# Reshaping a two-helix minibinder against a phage baseplate protein

The target was phage baseplate assembly protein V from Bacillota, possibly just one domain of it.

Target sequence: MDIYGILNNLIRIGTISSINPNEAKARVMFEDRDNLVSKEFSLLFNRTIGIQDYAIPMAGEQVVCLLLPNGLEEGYILGSFYTKKNTPPANDENKRLIKFEDGTLIEYNKGQITIFGAKDINIVSAKVVNVSGSEGIMINGDVKVNGNIKASGRIIGGN

Starting binder: GYEDLSEEQFLEIAKELANHLSTPGRKEINKIIQSDKSEDEQIKEIADYAKKALLKILKKYLN

Modelled complex:
Amino acid sequence: MDIYGILNNLIRIGTISSINPNEAKARVMFEDRDNLVSKEFSLLFNRTIGIQDYAIPMAGEQVVCLLLPNGLEEGYILGSFYTKKNTPPANDENKRLIKFEDGTLIEYNKGQITIFGAKDINIVSAKVVNVSGSEGIMINGDVKVNGNIKASGRIIGGN
Amino acid sequence: GYEDLSEEQFLEIAKELANHLSTPGRKEINKIIQSDKSEDEQIKEIADYAKKALLKILKKYLN
Repeated sequence: MDIYGILNNLIRIGTISSINPNEAKARVMFEDRDNLVSKEFSLLFNRTIGIQDYAIPMAGEQVVCLLLPNGLEEGYILGSFYTKKNTPPANDENKRLIKFEDGTLIEYNKGQITIFGAKDINIVSAKVVNVSGSEGIMINGDVKVNGNIKASGRIIGGN
Repeated sequence: GYEDLSEEQFLEIAKELANHLSTPGRKEINKIIQSDKSEDEQIKEIADYAKKALLKILKKYLN
């Protein structure tokens, strides 16, 4: 078998058909193989011990797979890519972002960080939460404090 | 040949290929997705790109 025949056996593109979040695995359908559905393939993560990455794809995502040449039809899912049907959430190489179905967004864009929660945003520390703005801190909305307020400057309110 | 590679070596190859496709390969894959070609042609070109990247990685392990 020549090198191109080997590569065709090792690299496949398919579509996530089902997920197993508990084991971080998924099955892939290969349309070019008569809609064959694979065994469960392992998803890859950068960190899995101590520090642990966890991001499970959805059914319908298109993925690149690397198959083991062991005759057991075992493989890895290397990552998802966008298509004409599932387009990127941005058209700007300077952005870095994570976007969720409900519109929740974590974004970096040209020095600006945006955290938008479609629901609650919870910030919790076992110790101290520090917030500093060299040009001030703006809060819009009602503020409820369960605890003390201590200010080195004036507190000004109402008329 | 490639049949002599251990499962540990294949996991390393898989990680290296995934990193390539998500970083320098991302720009190339994005160009393919933005082309006027059909979805089937785009998928074939992405597969061809991934095969070329795998070949370069395999050469490190196979001499």

The 63-residue binder lay across a largely hydrophobic surface. Its first helix set F10 against target L68 and P69, L11 and A14 against target Y76, and L17 and A18 against target L78. Its second helix covered the target's I11–I13 strand and N-terminal helix, where binder K51 hydrogen-bonded to target N8.

All structures and binding changes here came from a predictive model, with nothing measured. Each mutant was built on, and compared with, the best design so far, called the template. Replacements always refer to the binder.

## 1. E7→D

With E7→D, predicted binding was stronger. This first-helix glutamate sat near the like-charged target E74, and so did the aspartate. A shorter side chain may have eased the repulsion, but the contacts showed no clear cause. D7 entered the template.

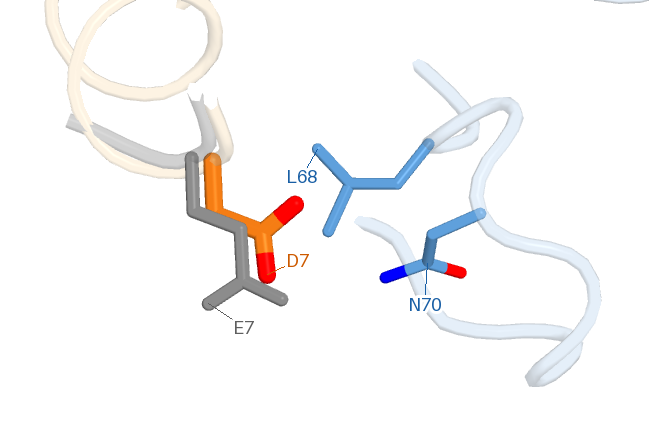
E7→D near target L68 and N70, with the old side chain gray, the new one orange and target residues blue. Dashes in these pictures mark polar contacts in a single prediction; a bond that most other predictions lack is treated as absent in the text.

## 2. K51→F

K51→F was predicted to be severely damaging. The second-helix lysine had rested against target L7, N8 and I11 while hydrogen-bonding to N8. Phenylalanine cannot make that bond, which may have mattered in this setting, although the mutant could not be placed reliably on the target.

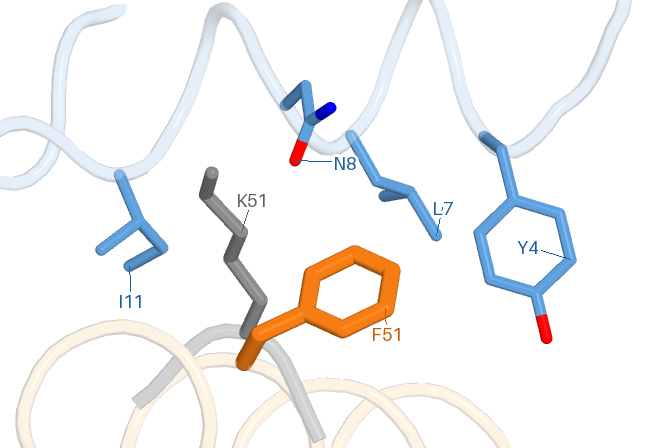
K51→F with target Y4, L7, N8 and I11.

## 3. L55→V

The L55→V mutant ranked far lower. Leucine had reached from the second helix to target I3, whereas valine met target L7 instead. Valine is shorter and less comfortable in a helix, so it probably fitted the target's N-terminal helix less well.

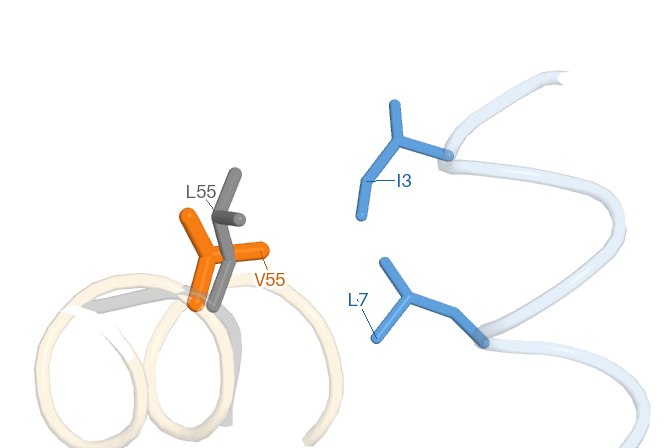
L55→V beside target I3 and L7.

## 4. E39→D

Predicted binding was weaker with E39→D. Early in the second helix, the glutamate had grazed target Q62, T83, K84 and K85, while aspartate brushed only K84. The longer side chain may have brought its negative charge closer to the two lysines.

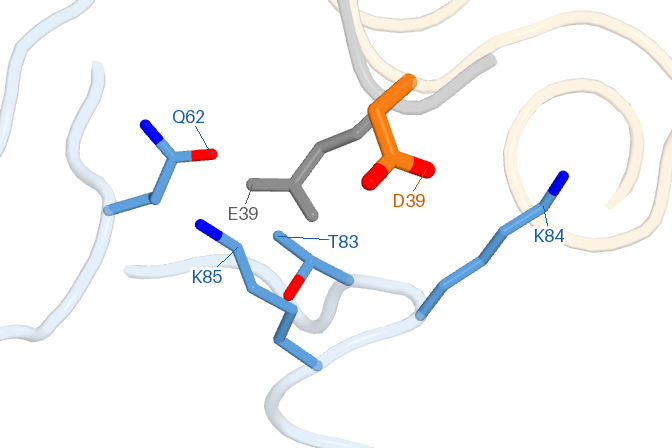
E39→D with target Q62, T83, K84 and K85.

## 5. Y2→F, F10→I and S38→G

Together, Y2→F, F10→I and S38→G underperformed badly in silico, yielding no dependable binding mode. In the template, Y2 lay against target I6, L10 and P69, F10 covered target L68 and P69, and the loop residue S38 skimmed target K84. The mutant gave up a hydroxyl and an aromatic ring and gained a flexible glycine, but these effects could not be separated.

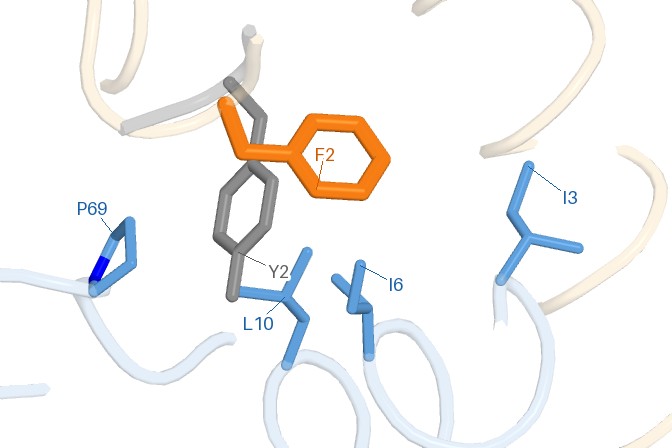
Y2→F among target I3, I6, L10 and P69.

## 6. I13→L, D36→L and L58→N

The combination of I13→L, D36→L and L58→N ranked much lower, and its position on the target was uncertain. All three original residues had made only glancing contacts: binder I13 with target L66, D36 with target K84, and L58 with target L7 and L10. Losing a charge near a lysine or putting an amide beside leucines could have hurt, though such light contacts explained little.

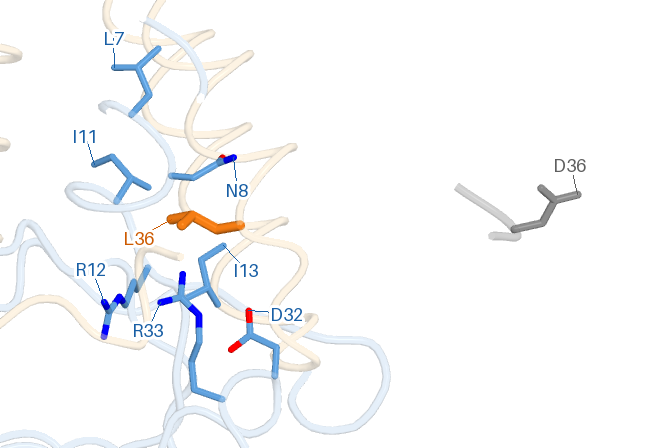
D36→L, with the mutant overlaid on the template's pose, and target L7, N8, I11, R12, I13, D32 and R33.

## 7. Y2→T, K15→Y and A50→E

Predicted binding fell sharply with Y2→T, K15→Y and A50→E, and no trustworthy complex emerged. Threonine removed the ring that had covered target I6, L10 and P69. K15 had only brushed target L44, and A50 sat in light contact with target I11 and V64, an unwelcoming spot for a charge. Any of the three could have contributed.

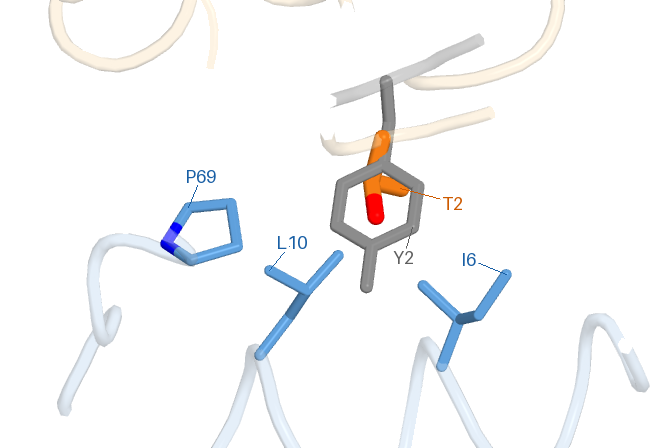
Y2→T with target I6, L10 and P69.

## 8. K51→M

K51→M also underperformed by a wide margin in silico. Methionine resembles lysine's long, flexible stem but lacks the amino group that bonded to target N8. The placement was again unreliable, but the result suggested that hydrophobic contact alone did not compensate for leaving N8 without that partner.

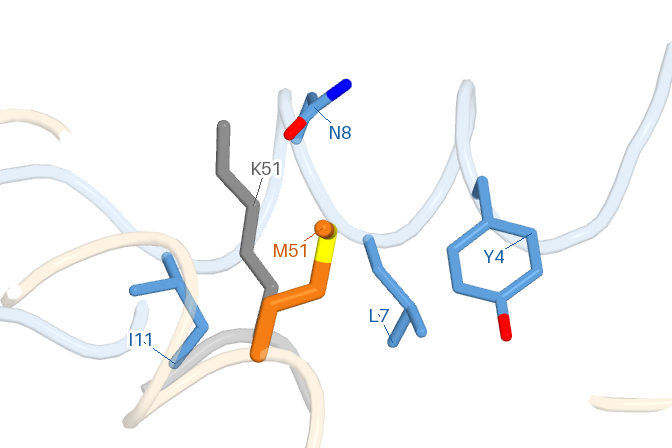
K51→M with target Y4, L7, N8 and I11.

## 9. F10→W

F10→W was predicted to be advantageous. Tryptophan kept phenylalanine's contacts with target L68 and P69 and extended to target L10 and L66. Its larger ring system probably filled this hydrophobic patch more completely. The template now carried D7 and W10.

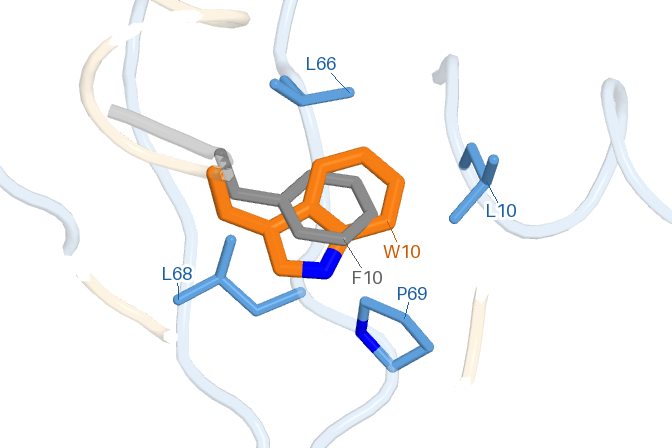
F10→W among target L10, L66, L68 and P69.

## 10. A14→M, E39→N and K51→E

A mutant carrying A14→M, E39→N and K51→E ranked far below the template and could not be positioned with confidence. Methionine added bulk where alanine had fitted against target Y76, asparagine removed a negative charge near target K84 and K85, and glutamate displaced the lysine bonded to target N8. Each was a plausible liability, and none was tested alone.

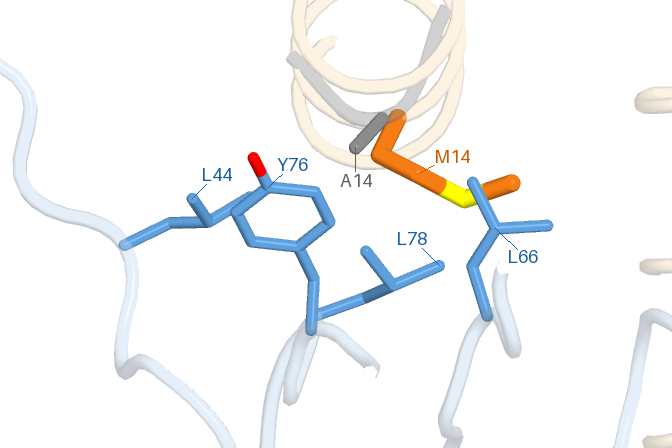
A14→M, with the mutant overlaid on the template's pose, and target L44, L66, Y76 and L78.

## 11. K51→F

Tried on the W10 template, K51→F again made predicted binding much weaker. This time the contacts could be read: the ring lay against target Y4, L7 and N8, but the hydrogen bond to N8 and the contact with target I11 were gone.

Elsewhere, binder Y2 gained target I3 and L58 gained target L7, while L54 lost target L7 and L55 lost target I3. The rearranged packing apparently did not make up for the losses.

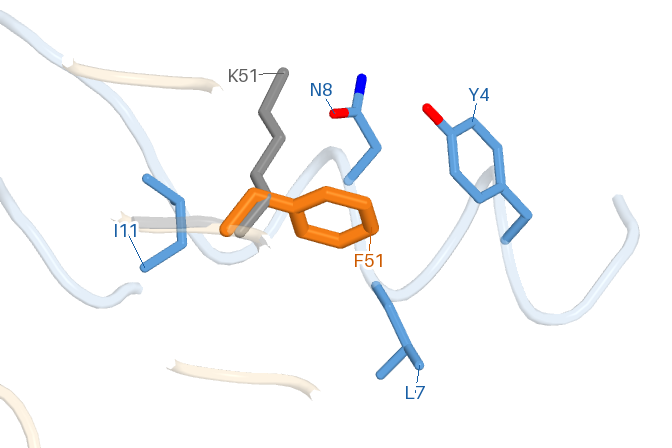
K51→F with target Y4, L7, N8 and I11.

## 12. D7→N, I43→V and L54→F

Combining D7→N, I43→V and L54→F was predicted to be very damaging. N7 shed the repulsion with target E74 and grazed target N70. V43 kept target I13 and added F81, and F54 retained leucine's partners, target L7, L10, I11 and L66. Binder W10 did lose target L10, perhaps through crowding, but the contacts hardly accounted for so large a drop.

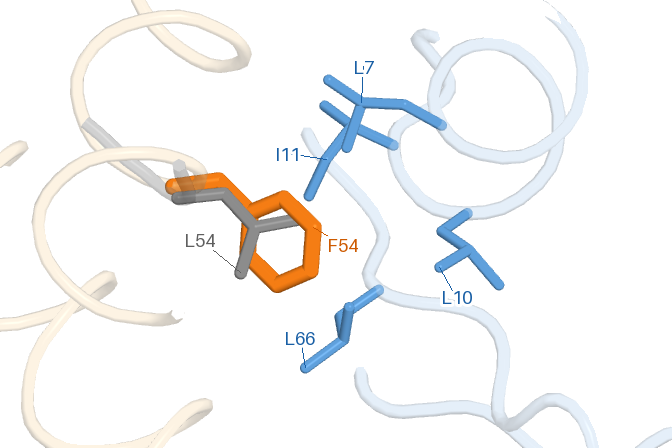
L54→F among target L7, L10, I11 and L66.

## 13. A18→R

A18→R was predicted to be tolerated, ranking about level with the template. Arginine preserved alanine's contact with target L78, added target L44, and hydrogen-bonded to target N46 and the L78 backbone. The cost of immobilizing a long, well-hydrated side chain may have offset those gains. The template kept A18.

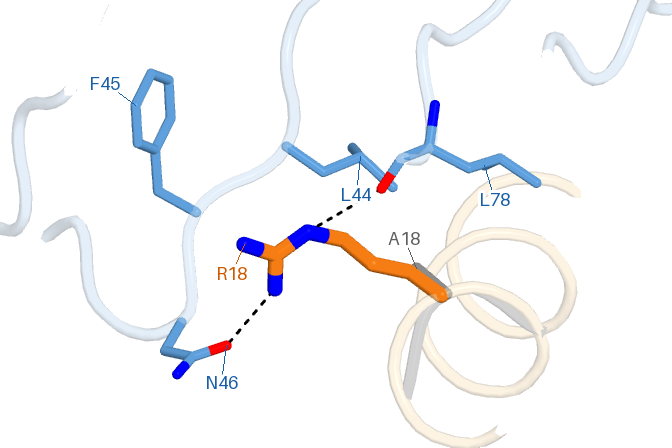
A18→R with target L44, F45, N46 and L78.

## 14. I46→L

Predicted binding was far weaker after I46→L. From the second helix, isoleucine had touched both target I13 and F81, but leucine kept only F81. Since the two side chains are the same size, the position of the branch probably decided the fit.

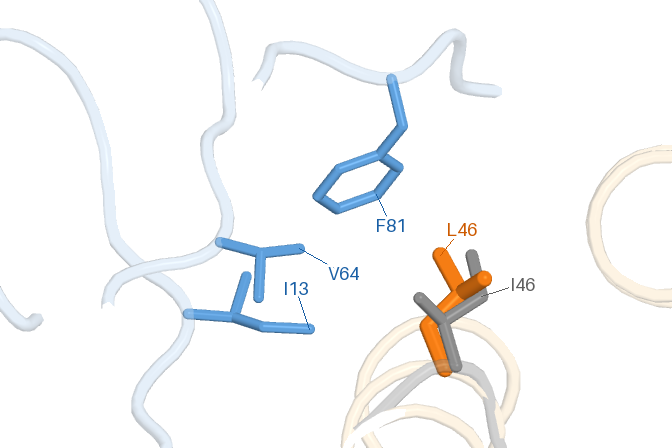
I46→L beside target I13, V64 and F81.

## 15. L54→M

L54→M ranked lower. Methionine held on to target L7 and I11 but lost leucine's contacts with target L10 and L66. A slender, flexible chain seemed less suited than a compact, branched one to this junction of the target's helix and strands.

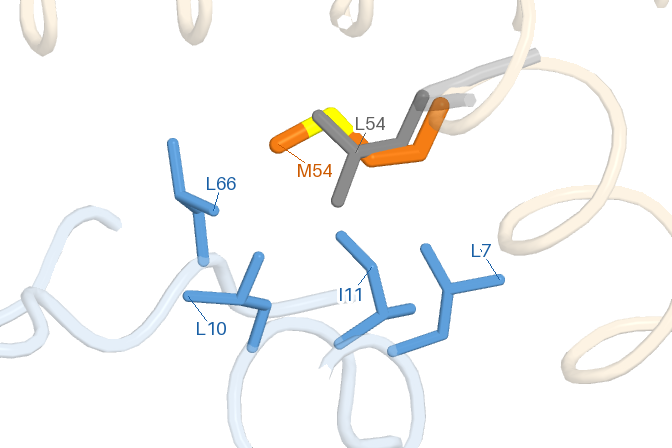
L54→M among target L7, L10, I11 and L66.

## 16. I33→T, A47→Q and K51→F

The mutant with I33→T, A47→Q and K51→F outperformed the template in silico, and all three were kept. Where alanine had simply touched target I13, Q47 lay against target I11 and I13 and hydrogen-bonded to N8 and to the backbone of N8 and I11. F51 again met target Y4, L7 and N8. T33, in the first helix, traded isoleucine's packing on target Y82 for light contact with F81, Y82 and K84.

Binder Y2 also gained target I3 and L7, and L21 gained target L78, while I46 lost target I13 and L54 lost target L7 and L10.

Because K51→F alone had fared so poorly on this template, the accompanying pair made the difference. Q47 plausibly took over lysine's bond to target N8, freeing position 51 for a ring, although its effect was never separated from that of T33.

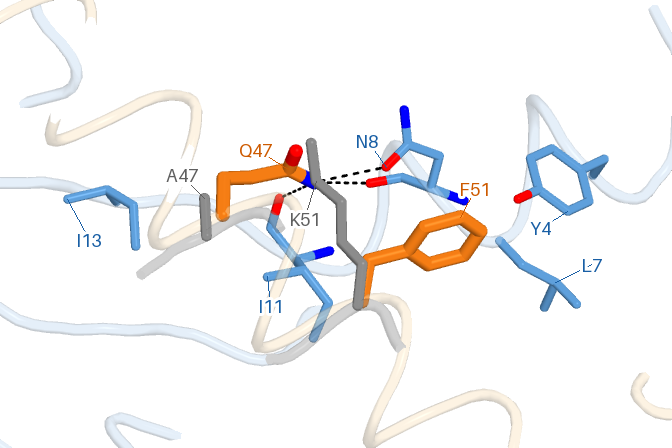
K51→F and A47→Q with target Y4, L7, N8, I11 and I13.

## What this target wants from a binder

The best design carried E7→D, F10→W, I33→T, A47→Q and K51→F. It ranked far above the starting binder, with a confidently predicted interface.

Final binder: GYEDLSDEQWLEIAKELANHLSTPGRKEINKITQSDKSEDEQIKEIQDYAFKALLKILKKYLN

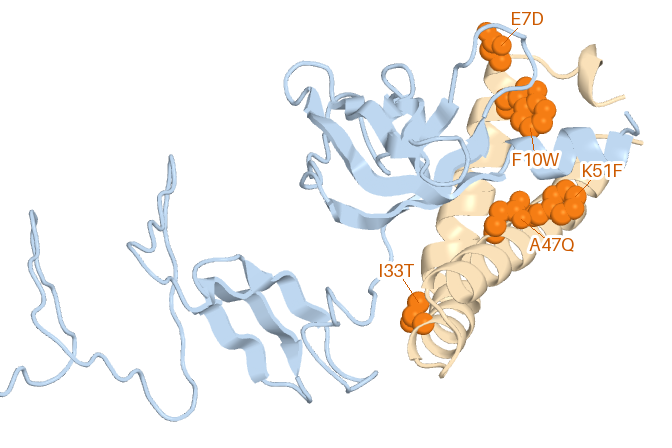
The whole final complex, with the target pale blue, the binder pale orange and side chains that differ from the start as orange spheres.

The predictions favored broad hydrophobic coverage with a polar anchor. On the first helix, that meant tryptophan at 10 over target L10, L66, L68 and P69, and aspartate rather than glutamate at 7. Binder L11 and A14 covered target Y76, and L17, A18 and L21 covered target L78, while Y2 met the target's N-terminal helix. Extra hydrogen bonds from arginine at 18 brought no predicted gain.

On the second helix, the predictions favored a hydrogen-bond partner for target N8: either K51, or Q47 in the company of F51 and T33. They also preferred isoleucine at 46 against target F81, leucine at 54 against target I11 and L66, leucine at 55 against the target's N-terminal helix, and glutamate over aspartate at 39, near target K84 and K85.

The changes to avoid, by these predictions, were removing K51 without another partner for target N8, shortening the side chains at 39 or 55, and assuming that similar hydrophobic residues were interchangeable at 46 or 54.